# Editing a minibinder against a Leptopilina venom allergen 3-like protein

The target was the venom allergen 3-like protein from Leptopilina, or possibly one domain of it: MFSSKIVCSFSLIFTINEVFTQESCFNRELPAPSCITEKNGLSPGEKESILVKHNKLRKCLASGAEGTGSNNYGQPAAAYMPDLEWDEKLAKLAQKWADTCNYGHDRCLFGNAMGQNLGFISHSDESQLNYPSIVQGWYDEVKIFDGSQVENVMNFGGSAHYTQMISANTTKIGCGAIRYKSDGMTRIQLTCNYSPFVNMMGNGLYKKGTINQQMPSSGNPYHCE

The starting design was a minibinder of 91 residues: MSVKEAIKYLMSQAMIWAEDVENPLEDLKFILTELGKVLEENFEGASLEVELEGNKLSINVKLVEEMPEELKKLFKFFEEQFYKELKKRSE

The site on the target combined a hydrophobic patch (Phe110, Phe197, Met200 and Met201), a polar stretch from His105 to Arg107, and nonpolar residues near the N-terminus. The binder's first helix lay across the patch and reached the polar stretch. Its second helix met target Leu12, Phe20, Arg107 and Phe110, and its third touched target Met154 and Met201.

All structures and binding effects described here were predicted by a model, and none is an experimental finding.

## M11I and E19K

The first candidate, M11I with E19K, was predicted to bind much more weakly than the starting design. Both edits lay in the first helix. Ile11 pressed more closely against target Met201 than methionine had, but Lys19 merely rested against target Gly158, whose backbone had hydrogen-bonded to Glu19. Lysine cannot accept a hydrogen bond as a carboxylate does. The binder also shifted, and its Trp17 lost touch with target Asp106 and Phe110.

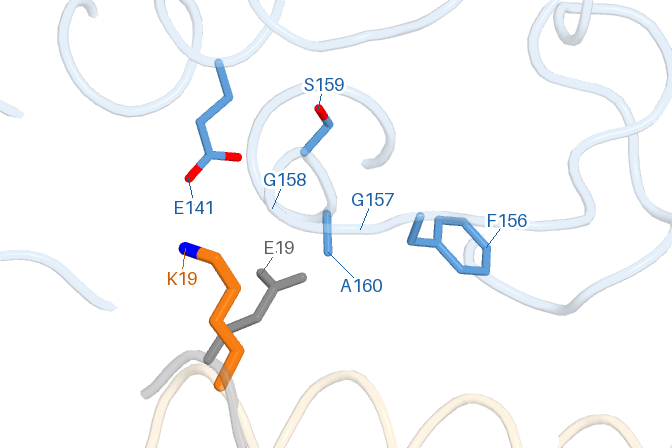
E19K near target Phe156 to Ala160, with the old side chain in gray, the new one in orange and target residues in blue. Only one of the repeated predictions is pictured each time, with dashes for its possible hydrogen bonds; the description keeps to bonds found in a majority of the models.

## F77T and Q81D

F77T and Q81D, in the third helix, were together computed to be unfavorable. Phe77 had lain against target Met154 and Met201, which the smaller threonine only grazed. Asp81, like the glutamine before it, made only glancing contact. Farther away, binder Asn23 lost its hydrogen bonds to target His105, so the cost could not be placed at one site.

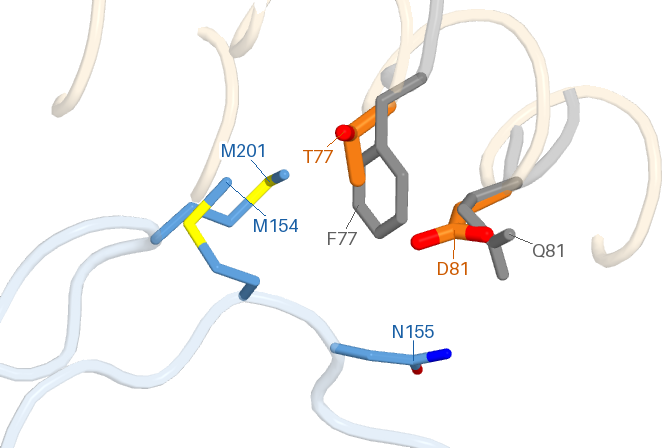
F77T and Q81D beside target Met154, Asn155 and Met201.

## D20T, E22Y and F30Y

Combining D20T, E22Y and F30Y was computed to be strongly unfavorable, and the binder could no longer be placed reliably. Asp20 had touched target His105, Glu22 had touched target Tyr103, and Phe30 had nestled among target Phe20, Arg107 and Phe110. Losing two acids or adding a hydroxyl at a snug contact might each have mattered.

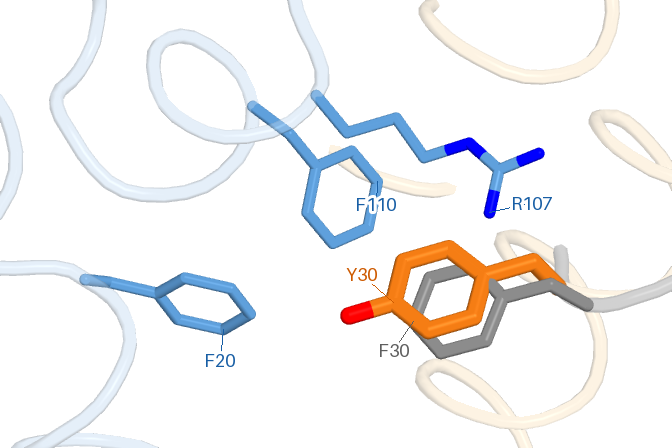
F30Y among target Phe20, Arg107 and Phe110.

## S12A, Q13K and D20L

With S12A, Q13K and D20L, the candidate was predicted to bind far more weakly, and its position on the target was uncertain. These first-helix edits removed the serine that hydrogen-bonded to the backbone of target Met201, put a charge where Gln13 had met target Phe110 and Phe197, and replaced the acid beside target His105. Any of these could have been costly.

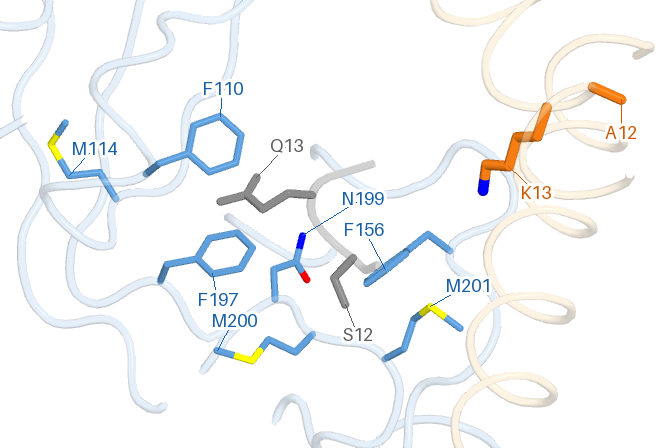
Q13K and S12A, laid onto the earlier design's pose, near target Phe110, Phe197, Met200 and Met201.

## M15Y and N23E

The pairing of M15Y and N23E was computed to be highly unfavorable and gave no trustworthy binding arrangement. Met15, in the first helix, had only brushed target Met201, while Asn23, in the following loop, had hydrogen-bonded to the backbone and side chain of target His105. Glutamate lacks asparagine's donor group and tyrosine adds a rigid ring, but their effects were not separated.

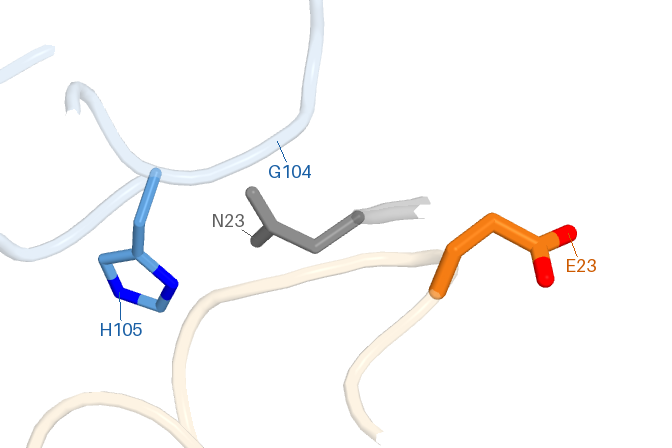
N23E, laid onto the earlier design's pose, beside target Gly104 and His105.

## L74I

The candidate carrying L74I was predicted to bind more tightly and became the running best. Leucine at this third-helix position had hardly reached target Met154 and Met201, whereas isoleucine settled against both. Binder Phe78 also gained contact with Met201, and Phe77 with target Asn155. Since the two side chains are isomers, the gain probably came from a shape better suited to the methionines.

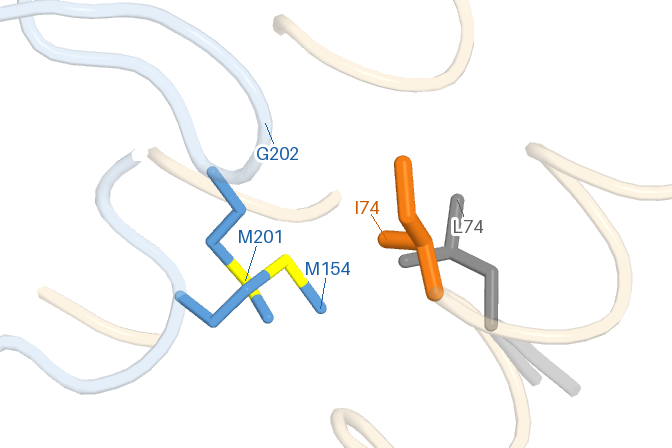
L74I beside target Met154, Met201 and Gly202.

## S12Q and E41K

Added to the running best, S12Q and E41K were computed to be very unfavorable, leaving the binding mode unresolved. Glu41, in the second helix, had been only marginally in contact with target Cys8. Ser12 had sat close against target Met200 and the Met201 backbone, where a longer glutamine may not have fitted, although the charge reversal could also have contributed.

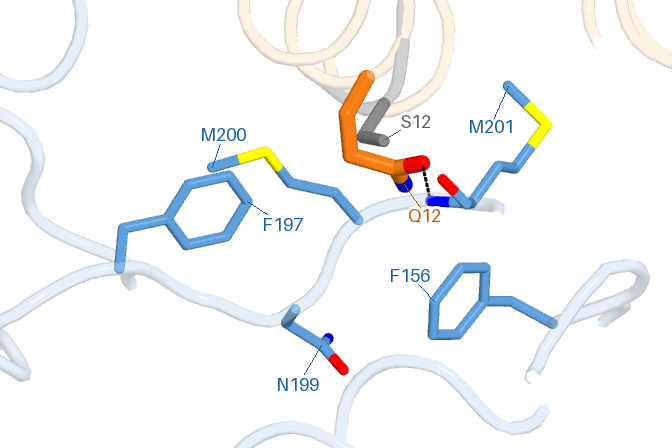
S12Q near target Phe156, Phe197, Met200 and Met201.

## Y9I and F30E

Y9I with F30E gave a candidate predicted to bind much more weakly. Binder Tyr9 had covered target Phe110, Phe197 and Met200 and hydrogen-bonded to the Leu109 backbone; isoleucine kept only the Met200 contact. Glu30 formed a salt bridge with target Arg107 but gave up the phenylalanine's contacts with target Phe20 and Phe110. The new ion pair apparently could not make up for stripping both rings away from Phe110.

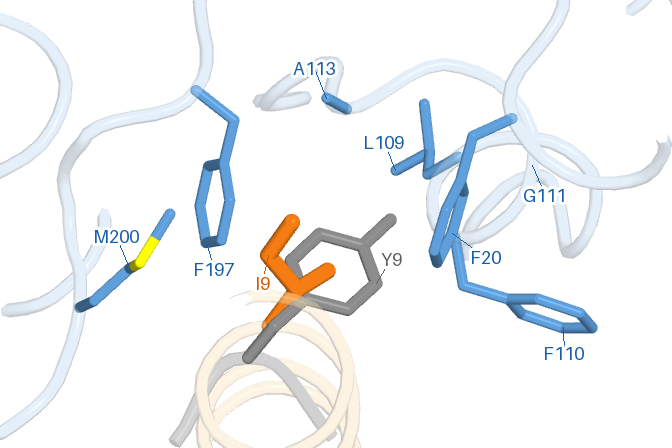
Y9I facing target Phe110, Phe197 and Met200.

## V21E and F77T

Together, V21E and F77T were computed to be favorable, and both entered the running best. Val21, in the loop after the first helix, had made no lasting target contact. Glutamate reached target His105 and hydrogen-bonded to its backbone, while binder Asn23 withdrew from it.

Thr77 kept contact with target Met154 and Met201, and binder Gln81 took over the contact with target Asn155. F77T had earlier been part of an unfavorable pair, but here it had a different partner and Ile74 nearby, so its own contribution remained unknown.

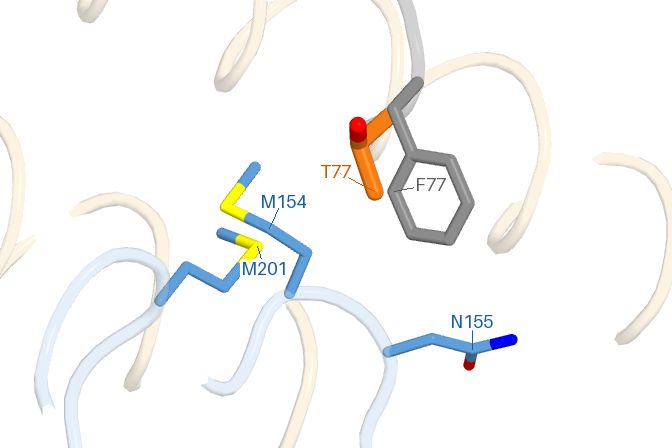
F77T beside target Met154, Asn155 and Met201.

## N60D

N60D left predicted binding essentially unchanged and was not kept. This position in the binder's second strand had no persistent target contact with either side chain, so the added charge presumably had little to act on.

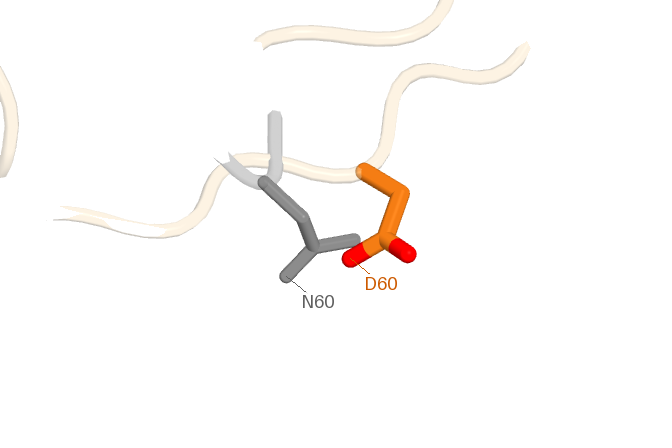
N60D, with no target residue close enough to be drawn.

## K73M

The computed effect of K73M was about neutral, and the running best stood. Lysine and methionine alike only skimmed target Met154 from the third helix. The binder shifted, bringing its Leu48 against target Phe10 and its Val50 into a backbone hydrogen bond with target Cys8, but with no clear net benefit.

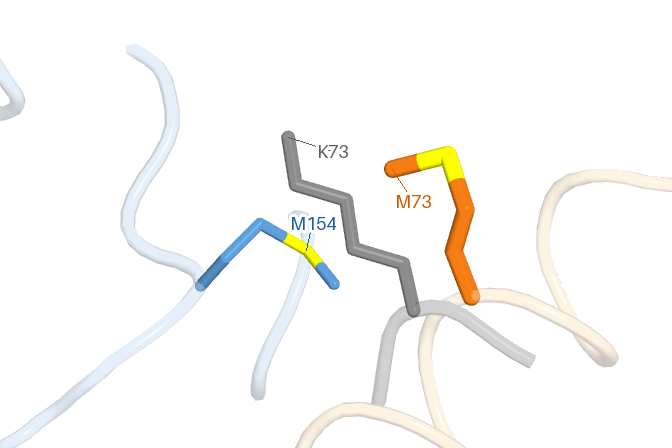
K73M near target Met154.

## E19Y, T33I and V50F

The candidate with E19Y, T33I and V50F was predicted to bind far more weakly. Tyr19 lay against target Gly157 and Gly158 but lacked the glutamate's backbone hydrogen bond, as Lys19 had. Ile33 lost the threonine's contact with target Ile6, and position 50 made no stable contact before or after. The shared loss at position 19 suggested that this glycine-rich loop preferred a carboxylate, though neither replacement was tested alone.

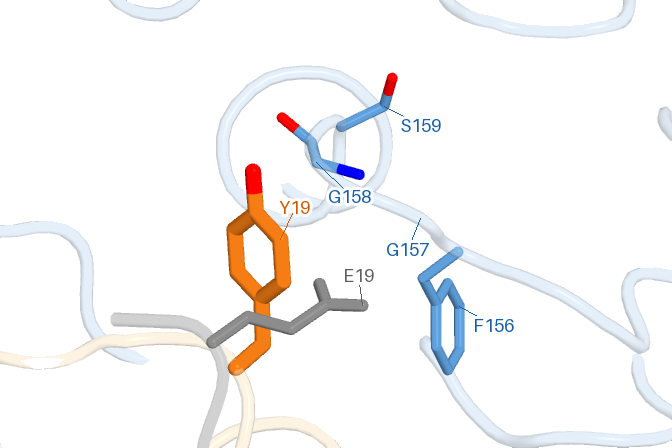
E19Y beside target Phe156, Gly157, Gly158 and Ser159.

## W17R

On its own, W17R was computed to be unfavorable. From the first helix, the tryptophan had spanned target His105, Asp106, Arg107, Leu109 and Phe110. Arginine retained His105 and hydrogen-bonded to the Asp106 backbone but lost the rest, and binder Asp20 lost its hydrogen bond to His105. A narrow, flexible side chain seemed a poor substitute for the broad indole, especially with a positive charge near target Arg107.

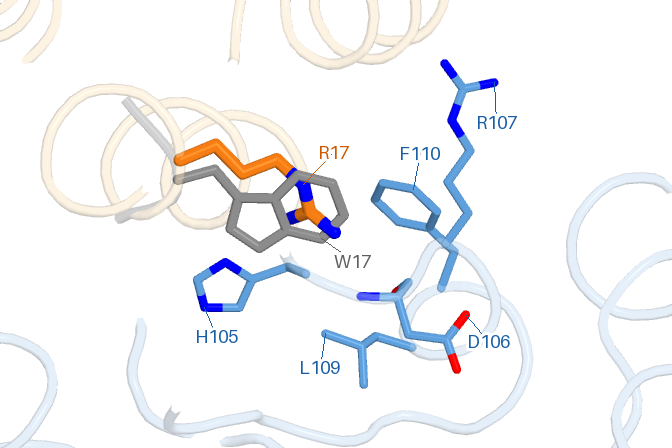
W17R beside target His105, Asp106, Arg107, Leu109 and Phe110.

## M11Q, E26D and G36N

M11Q, E26D and G36N yielded a candidate predicted to bind more weakly. Positions 11 and 36 had no regular target contact, and either acid at position 26 only grazed target Arg107, so the local contacts did not explain the result. Elsewhere, binder Asp20 lost hydrogen bonds to target His105 and His161, hinting at an indirect effect.

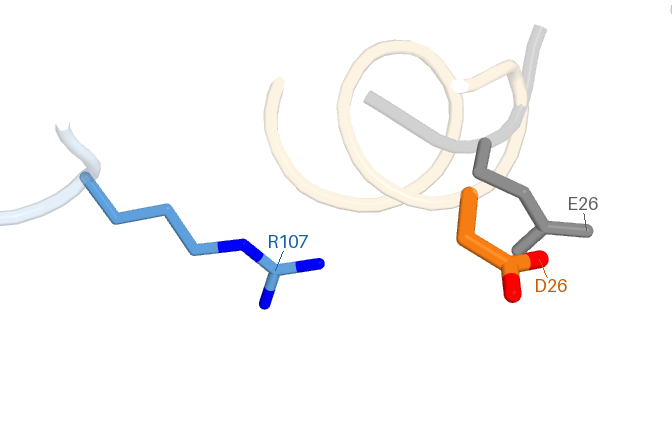
E26D near target Arg107.

## Y9W, E21T and S47T

The combination of Y9W, E21T and S47T was computed to be strongly unfavorable. Trp9 still covered target Phe110, Phe197 and Met200, but lost the tyrosine's contact with target Ala113 and its hydrogen bonds to the target backbone. Thr21 gave up the glutamate's hold on target His105, and position 47 remained out of steady contact. The binder shifted as well, so a bulkier ring and the lost acid were both plausible causes.

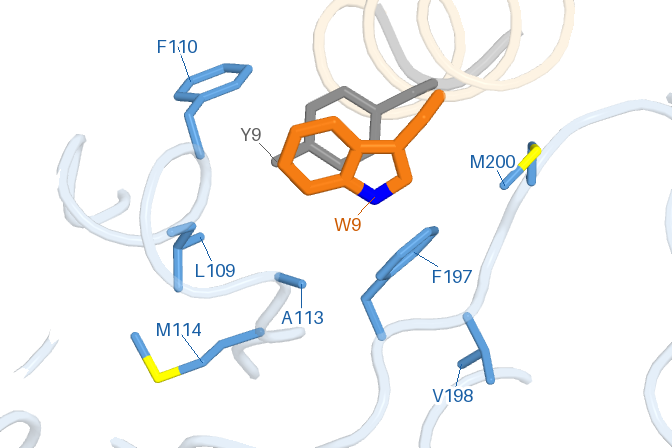
Y9W among target Leu109, Phe110, Ala113, Phe197 and Met200.

## Y9F, D20E and K37E

With Y9F, D20E and K37E, the candidate was predicted to bind more tightly and became the running best. Phe9 kept the contacts with target Phe110, Ala113, Phe197 and Met200 without the tyrosine's hydrogen bonds, suggesting that the ring mattered more than the hydroxyl.

The longer Glu20 preserved the hydrogen bonds to target His105 and His161 and now also rested against His161, while binder Glu21 gained a bond to the His105 side chain. Glu37 lost the lysine's contact with target Cys8, and binder Asn42 gained a backbone hydrogen bond to target Lys5. Closer engagement of the histidines may have helped, but no edit was isolated.

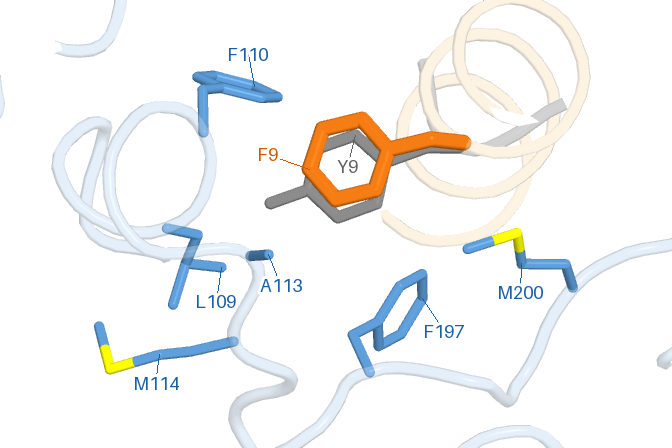
Y9F among target Leu109, Phe110, Ala113, Phe197 and Met200.

## S2T and L28V

S2T with L28V was computed to be unfavorable. Ser2, at the binder's N-terminus, had just brushed target Ser9 and threonine did not, while position 28 in the second helix had no consistent target contact. Those small differences hardly explained the outcome, though binder Glu20 and Glu21 both loosened their hold on target His105.

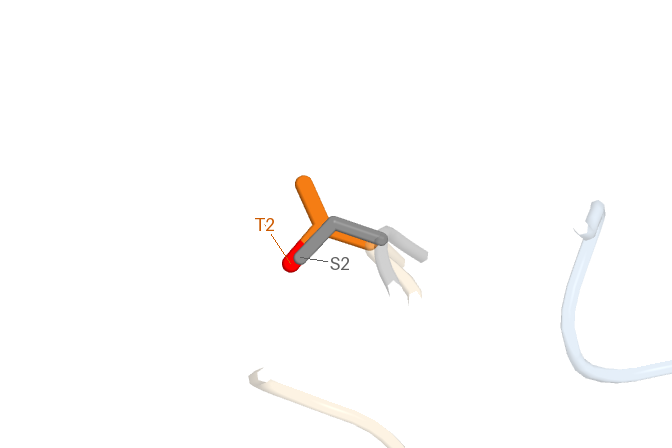
S2T, with no target residue close enough to be drawn.

## The resulting design

The best design overall carried Y9F, D20E, V21E, K37E, L74I and F77T. It was predicted to bind far more tightly than the starting design, with a confidently modelled interface.

Its sequence was: MSVKEAIKFLMSQAMIWAEEEENPLEDLKFILTELGEVLEENFEGASLEVELEGNKLSINVKLVEEMPEELKKIFKTFEEQFYKELKKRSE

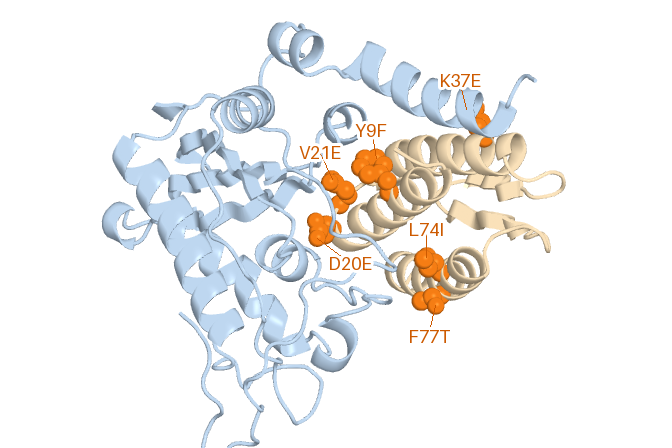
The final complex, with the target in pale blue, the binder in pale orange and the side chains that differ from the start as orange spheres.

## What this target wants from a binder

The predictions favored aromatic cover around target Phe110, supplied by binder Phe9, Trp17 and Phe30. The evidence was most direct for Trp17, and phenylalanine or tyrosine could serve at position 9. Small, polar Ser12 bonded to the target Met201 backbone, with Gln13 and Ile16 filling out the contact along the first helix. Against target Met154 and Met201, the predictions preferred isoleucine to leucine at binder position 74, and threonine sufficed at 77 alongside it.

At the polar edge, the favored designs used acids: Glu19 for the target Gly158 backbone, Glu20 for target His105 and His161, Glu21 for His105, and Asp27 for a salt bridge with target Arg107.

The predictions argued against trading the central rings for charged or aliphatic side chains, even when a new hydrogen bond or salt bridge resulted. They also disfavored candidates that enlarged position 9 to tryptophan, replaced Ser12, or removed the acids at 19, 20 or 21, although those warnings all came from combined edits.